# Side-chain replacements in a minibinder against a bacterial NadR/Ttd14 AAA domain-containing protein

Where aromatic side chains lie among acidic and basic ones, a binder must cover the nonpolar surface without stranding charges away from water or a partner. This site on a bacterial NadR/Ttd14 AAA domain-containing protein posed that problem for a 79-residue helical minibinder. None of the binders was made or assayed; structures and binding effects alike were predicted.

Target sequence: MRIAVSGSHSLGKSTLVRDFHERYPEFVIEDEPYRFLAAQGERIHFAERASQRCNMLMTQHAIARINAARNTRPDMNVICDRSCLDFIPYSEYARAMGGSEGVPASERRTTLEVRADMQEKRDLKYPSDITAAAIERLWTTVLDSNALHSYDVIVFLPLTGDPAVDPAMENDGIRSVENFYRTWIDRAFKRLYREELPARCAVTCRVVEITGNRRERVTALAQVVADVENGN

Starting binder: GEDEELAEFLRLQEREMARILRIAGEDVDFAFDFQAAFLDRVKVRYGERVRSNPRFRAASGRHVDRFLAHYAEVERRAQ

Computed backbone of the complex, before any changes:
Amino acid sequence: MRIAVSGSHSLGKSTLVRDFHERYPEFVIEDEPYRFLAAQGERIHFAERASQRCNMLMTQHAIARINAARNTRPDMNVICDRSCLDFIPYSEYARAMGGSEGVPASERRTTLEVRADMQEKRDLKYPSDITAAAIERLWTTVLDSNALHSYDVIVFLPLTGDPAVDPAMENDGIRSVENFYRTWIDRAFKRLYREELPARCAVTCRVVEITGNRRERVTALAQVVADVENGN
Amino acid sequence: GEDEELAEFLRLQEREMARILRIAGEDVDFAFDFQAAFLDRVKVRYGERVRSNPRFRAASGRHVDRFLAHYAEVERRAQ
């Protein structure tokens, strides 16, 4: 059984991965691609400074790992922190921020004029080098690799808007800005799973959204695994 | 001084909020992109103040919270 836990940072992906492994020790943890690349001496840039190269390397690493697991040890149970799709939403953020750099705050400009100016600046690759073409290359790299046939389950952890369920962020004025960043990325993940992926691929793996507290998430994932194992 | 600089920051935030809310009424995704661009400008121009001064930090937080509250309302209506 090959599982990926996908979604925005700060939504409890690593916690679910660890909690699931602790309850089901037969599932080996596959750590985030970022950690492997950093250990190899790669400089990893995040947020608005993300690069085409780094995001492609992380995507290719995730693909290579899951395809190798399917092809060489198909009976091994693995739970991955992130999927090979996860770097598309972060690339979208970096592209959006690139288009925004240097946009003047004009009191007299219409919404249409501001949109046109931001679109033009995105195409000038500021401050990130991520373009629409780079994002399409991530998509084609994933789809051509057949990695989406190597996963049995992809779990998406969405932001719900319910403070009883959503993981809290640190308290202060900085927390609000980080909550915006998480919300932006979560919106991009929602578009990815709910719109883009279905439009691009007849996915063979089970793609599910899981919500709830830590215990509820483990229980829900265990039920999904049981359903898949029973042919449901 | 600090009071005058904070007042300038608050005026900037209010102008941008009015613009962002108008955009969100037409295109929520574009409003998020516009808000991200504004927050980057705040980081460049006021980042040191936000890190070091609780008044600037609170103003920054209130602006973001207002945006997210408005987005939550727009999403609720669309659903």

Each round altered the current lead, initially the starting binder. Residues belong to the binder unless assigned to the target.

## Helices 2 and 3 and the helix 1 flank

In round 1, owing to A37W+F67M, the complex was predicted to weaken greatly. Ala37 in helix 2 had grazed target Met97 and Met118, while Phe67 in helix 3 rested against target Phe180. The variant could not be placed reliably, perhaps through crowding by tryptophan or loss of aromatic packing.

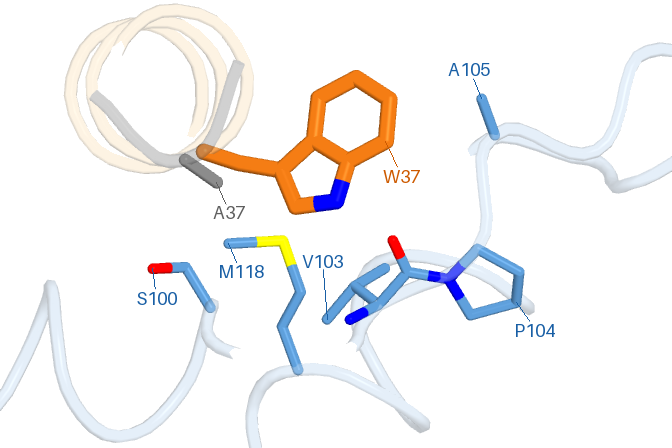
A37W overlaid on the earlier pose near target Val103 and Met118, with the old side chain gray, the new orange and target residues blue. In every panel, a dashed line is a polar contact in that particular model; only those that persist from model to model count as bonds in the text.

For binding to the target, K43A in round 2 was computed to be very harmful. Lys43 in helix 2 had formed a salt bridge with target Glu48. Alanine cannot pair with a carboxylate, which may explain why no dependable binding geometry emerged.

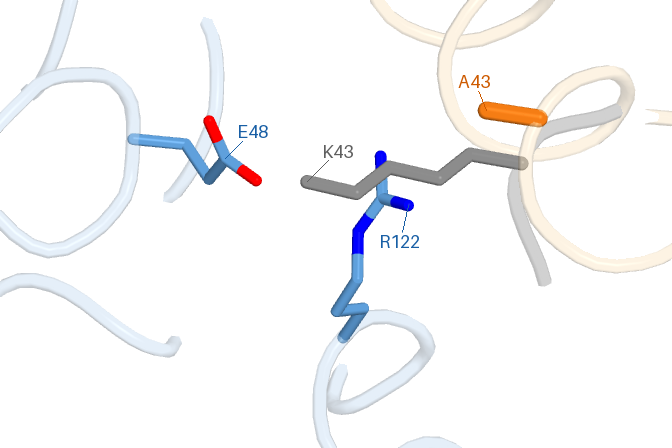
K43A beside target Glu48 and Arg122.

Modelled engagement by the R19N+E75D variant of round 3 waned sharply. Arg19 in helix 1 had only brushed target Val114, whereas Glu75 in helix 3 paired with target Arg187. The shorter aspartate might not reach that arginine, but the variant's placement was uncertain and neither replacement was examined alone.

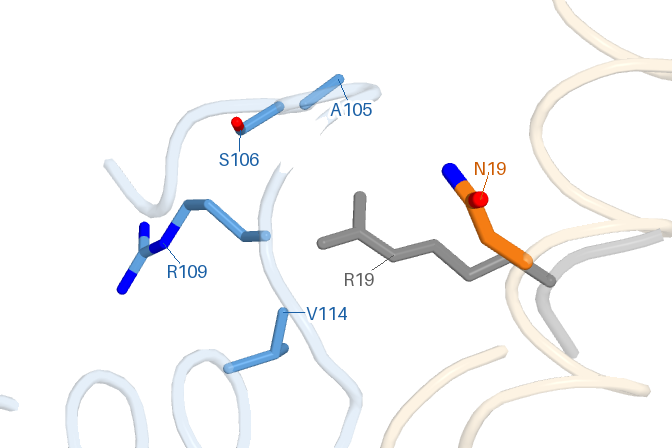
R19N overlaid on the earlier pose near target Arg109 and Val114.

The D29E+G61Y variant of round 4 was expected to lose much affinity. Asp29 in helix 2 had bridged target Arg187 and Arg191, and Gly61 in helix 3 lay near target Gly173 and Ser176. Without a trustworthy new pose, a misaligned carboxylate and an oversized tyrosine both remained plausible causes.

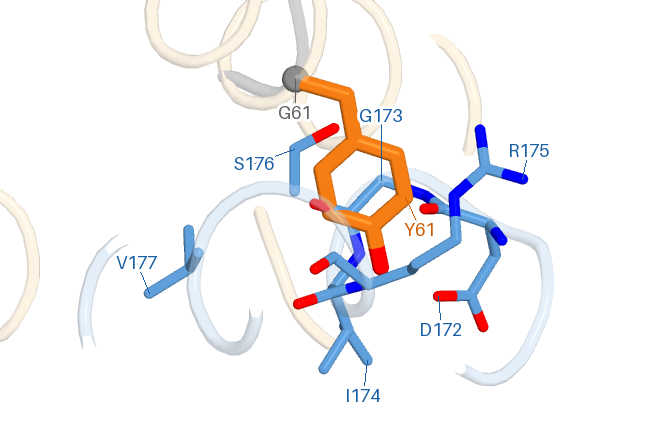
G61Y overlaid on the earlier pose near target Gly173 and Ser176.

With A36S in round 5, the modelled complex weakened greatly. Ala36 in helix 2 had nestled against target Met97 and Phe180. The variant had no well-defined pose; a hydroxyl was probably costly to bury between these nonpolar groups.

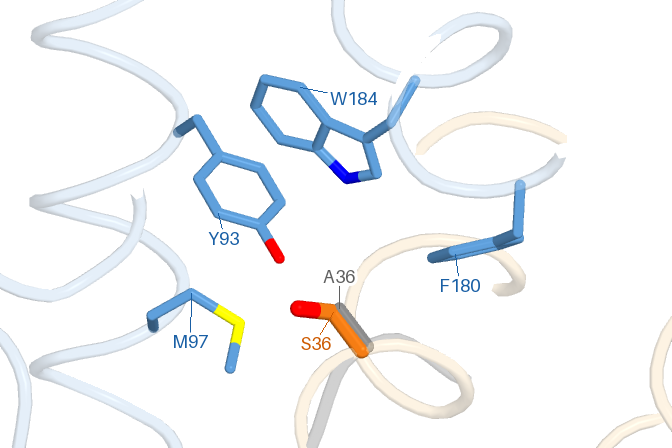
A36S overlaid on the earlier pose near target Met97 and Phe180.

For predicted binding, E16F in round 6 was harmful. Glu16 in helix 1 had no consistent target partner, and the variant could not be positioned with confidence, so contacts did not explain the result. The starting binder remained the current lead.

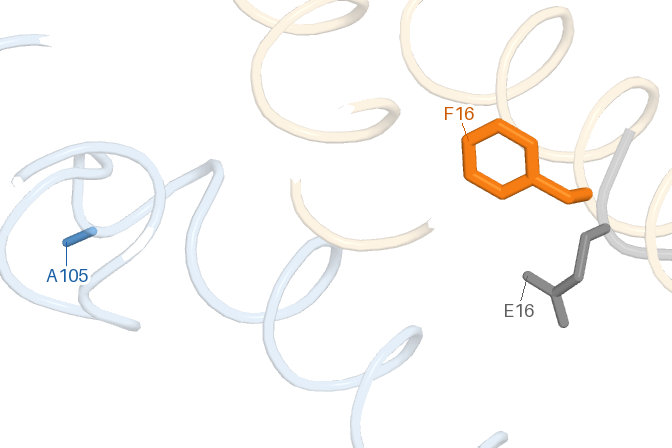
E16F near target Ala105.

## The near end of helix 2 and the adjoining helices

In round 7, predicted engagement by the F30R+A37G variant intensified greatly. Phe30 in helix 2 had lain against target Thr111, Val114, Arg115 and Met118; in a shifted pose, Arg30 instead formed a salt bridge with target Glu101. Gly37 lightly touched target Ala96, Met97 and Gly99. Leu12 reached target Glu107 and Arg19 hydrogen-bonded to the backbone of target Gly102, although Asp33 lost its bond to target Trp184. Charge pairing and a closer approach at glycine may both have contributed. This variant became the current lead.

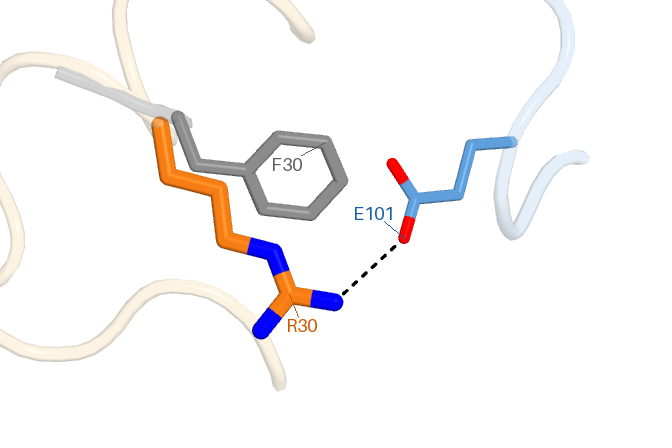
F30R beside target Glu101, with the old binder overlaid on the new pose.

The V64Y+D65S variant of round 8 was predicted to lose much affinity. In helix 3, Val64 had fitted against target Ser176 and Val177, and Asp65 had hydrogen-bonded to that serine. No reliable pose remained, possibly because tyrosine was too bulky or the new serine too short.

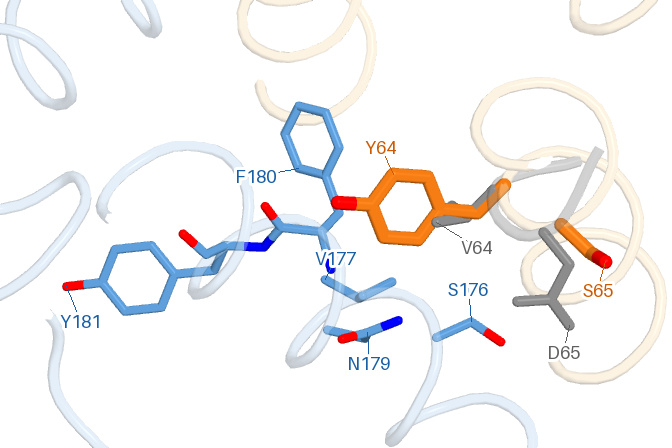
V64Y+D65S overlaid on the earlier pose near target Ser176 and Val177.

Owing to R15K+V64A in round 9, the computed complex weakened markedly. Arg15 in helix 1 had paired with target Glu107, but Lys15 found no lasting partner despite its positive charge. Ala64 kept target Ser176 but lost target Val177. Reduced reach at either position could have been responsible.

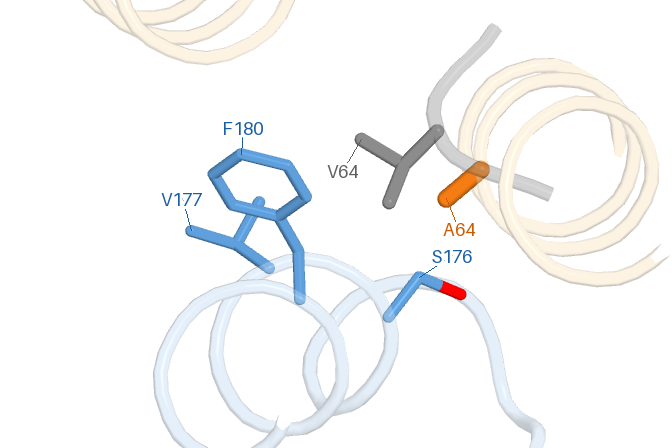
V64A beside target Ser176, Val177 and Phe180.

For target binding, R15E in round 10 was predicted to be detrimental. The salt bridge with target Glu107 disappeared, as expected when an acid replaces its basic partner. The pose shifted and, as in round 9, Leu12 and Arg19 lost their packing, suggesting that Arg15 helped hold helix 1 in place.

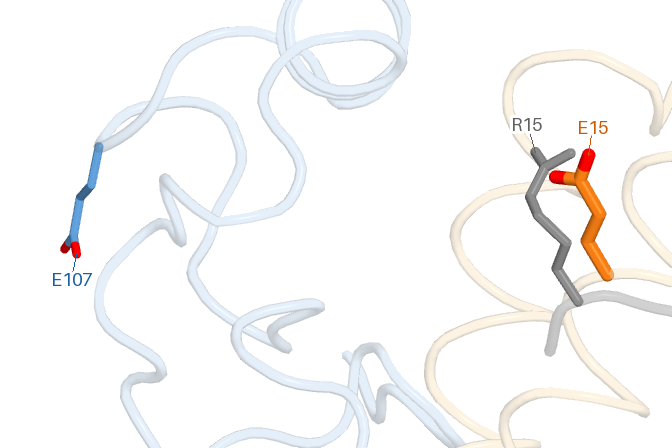
R15E beside target Glu107.

## Around the target's aromatic helix

Computed engagement by the F32Y+R57F variant of round 11 fell steeply. Phe32 in helix 2 had sat among target Phe180, Thr183, Trp184 and Arg187, while Arg57 in helix 3 leaned on target Gly173 and Ile174. The new pose was unresolved, and this pair could not distinguish the added hydroxyl from the lost arginine.

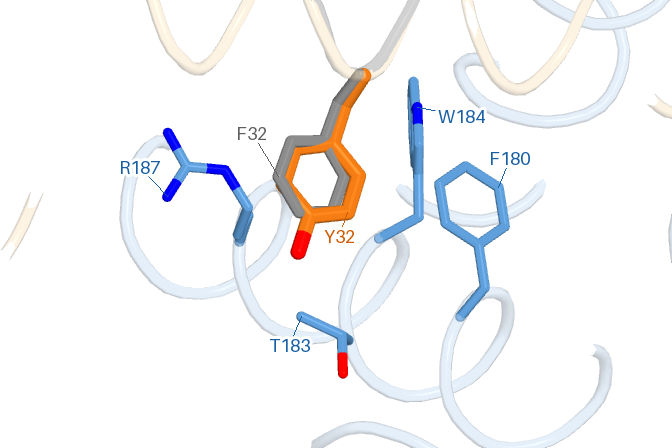
F32Y overlaid on the earlier pose near target Phe180 and Trp184.

The V64N variant of round 12 was expected to lose considerable affinity. Asn64 touched target Ser176 but gave up valine's contact with target Val177. A polar amide was presumably a poor partner for that nonpolar side chain.

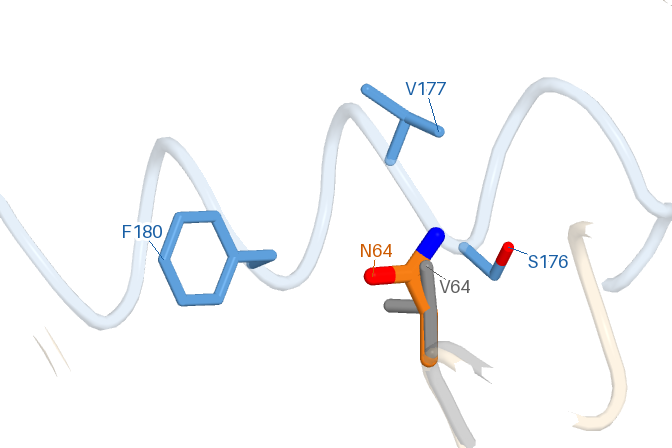
V64N beside target Ser176, Val177 and Phe180.

With F32Y alone in round 13, the complex was predicted to weaken greatly. Tyr32 kept phenylalanine's packing partners and its backbone hydrogen bond to target Trp184, so local contacts offered no explanation. Elsewhere, Arg30 lost target Glu101, Leu12 lost target Glu107 and Ala36 lost target Ala96, suggesting that accommodating the hydroxyl disturbed the wider fit.

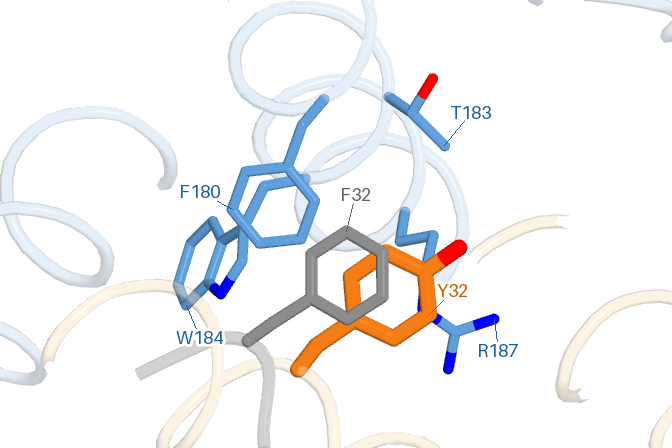
F32Y among target Phe180, Thr183, Trp184 and Arg187.

For modelled binding, D29T in round 14 was severely harmful. Asp29 had formed salt bridges with target Arg187 and Arg191, whereas neutral Thr29 scarcely reached either, and the binder adopted a different pose. The carboxylate probably anchored this end of helix 2.

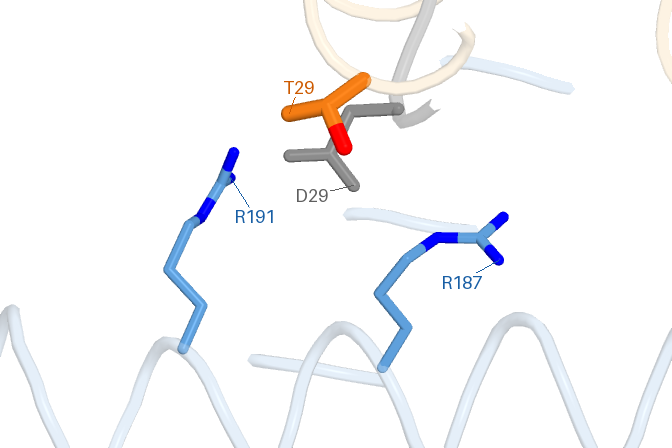
D29T beside target Arg187 and Arg191.

## The middle of helix 2

In round 15, engagement by the D40G variant was predicted to intensify. Asp40 had contacted target Met97 and paired with target Arg109; Gly40 instead made a backbone hydrogen bond to target Tyr126. Val44 also met that tyrosine, Ala36 settled against target Met97, and Gly37 bonded backbone to backbone with target Ala96. Removing the side chain apparently allowed a closer fit that outweighed the lost salt bridge. D40G joined F30R+A37G in the current lead.

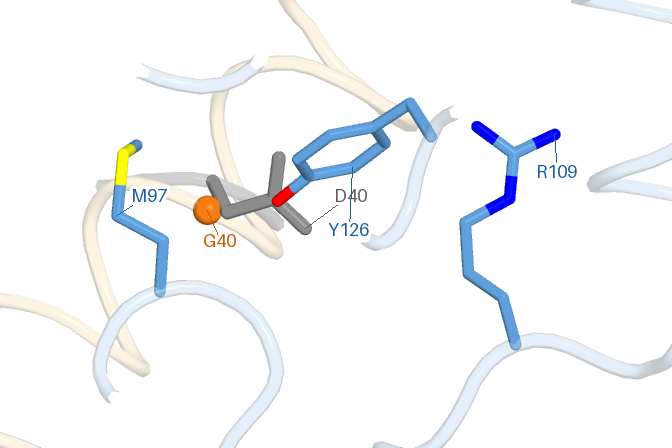
D40G beside target Met97, Arg109 and Tyr126.

The A36S+K43R variant of round 16 was computed to lose much affinity. Arg43 preserved the salt bridge with target Glu48. Ser36 hydrogen-bonded to the backbone of target Ala96 but surrendered alanine's packing against target Tyr93 and Met97, and Gly40 lost its bond to target Tyr126. Together with round 5, this implicated the serine without clearing the arginine.

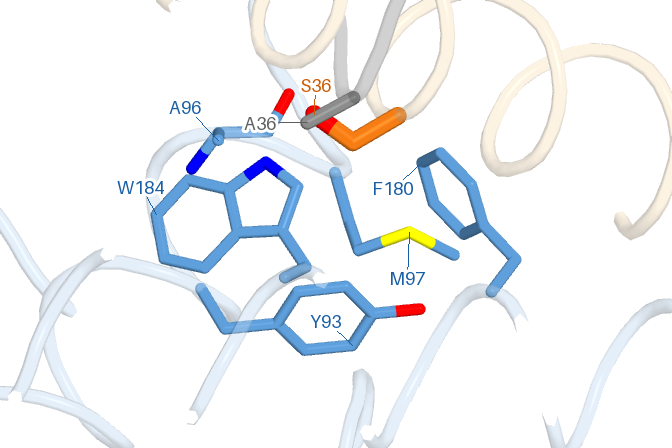
A36S among target Tyr93, Ala96, Met97 and Phe180.

With G37S in round 17, the modelled complex stayed about as stable as before. Ser37 exchanged glycine's hydrogen bond to target Ala96 for one to the backbone of target Gly99. Arg41 gained a salt bridge with target Glu107, while Gly40 lost its bond to target Tyr126. These changes seemingly offset one another, and the current lead kept Gly37.

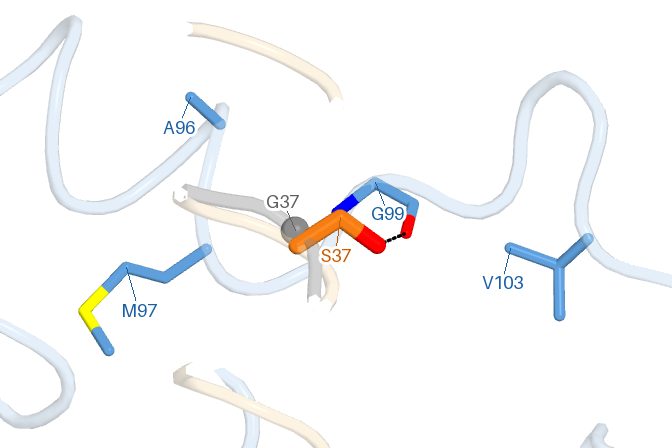
G37S beside target Ala96, Met97 and Gly99.

For predicted binding, A36M+V64T in round 18 was very harmful. Met36 added target Trp184 to alanine's partners, but Thr64 lost valine's contacts with target Val177 and Phe180. The pose shifted, and the salt bridges of Arg15 and Arg30 broke. Methionine's bulk, threonine's polarity or both may have been responsible.

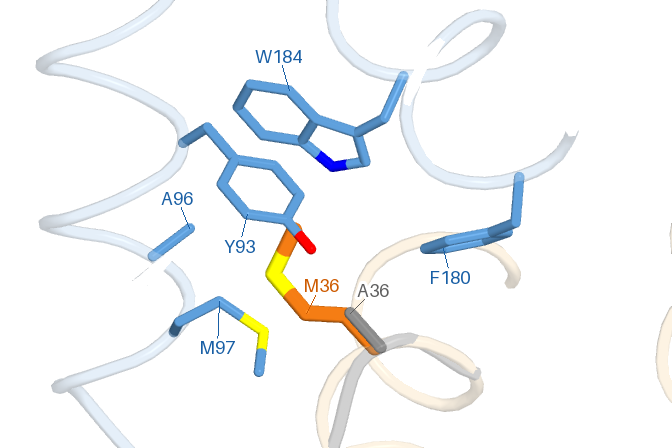
A36M near target Met97, Phe180 and Trp184, with the old binder overlaid on the new pose.

## What the target asks of a binder

The best design carried F30R+A37G+D40G and was predicted to bind far better than the start, with a confidently modelled interface.

Final binder: GEDEELAEFLRLQEREMARILRIAGEDVDRAFDFQAGFLGRVKVRYGERVRSNPRFRAASGRHVDRFLAHYAEVERRAQ

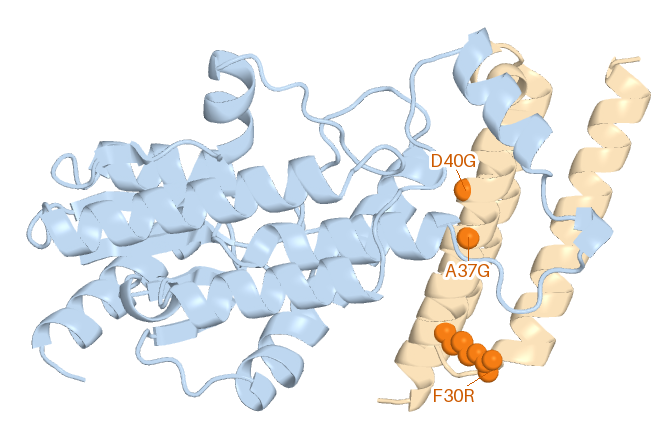
The final complex, with the target pale blue, the binder pale orange and side chains differing from the start as orange spheres.

The predictions favored a closely fitted nonpolar core around target Phe180: phenylalanine at binder position 32, alanine at 36 and valine at 64, flanked by Leu39, Phe67 and Leu68. They also favored very small residues along the middle of helix 2, with glycine at 40 and glycine or serine at 37.

Around this core, the favored design matched charges: Asp29 with target Arg187 and Arg191, Glu75 with target Arg187, Lys43 with target Glu48, Arg30 with target Glu101, and Arg15 with target Glu107. The models argued against adding polar groups at 32, 36 or 64, removing the charge at 29 or 43, and reversing it at 15. Bulky residues at 36, 37, 61 and 64 also appeared unfavorable, although that evidence came only from paired replacements.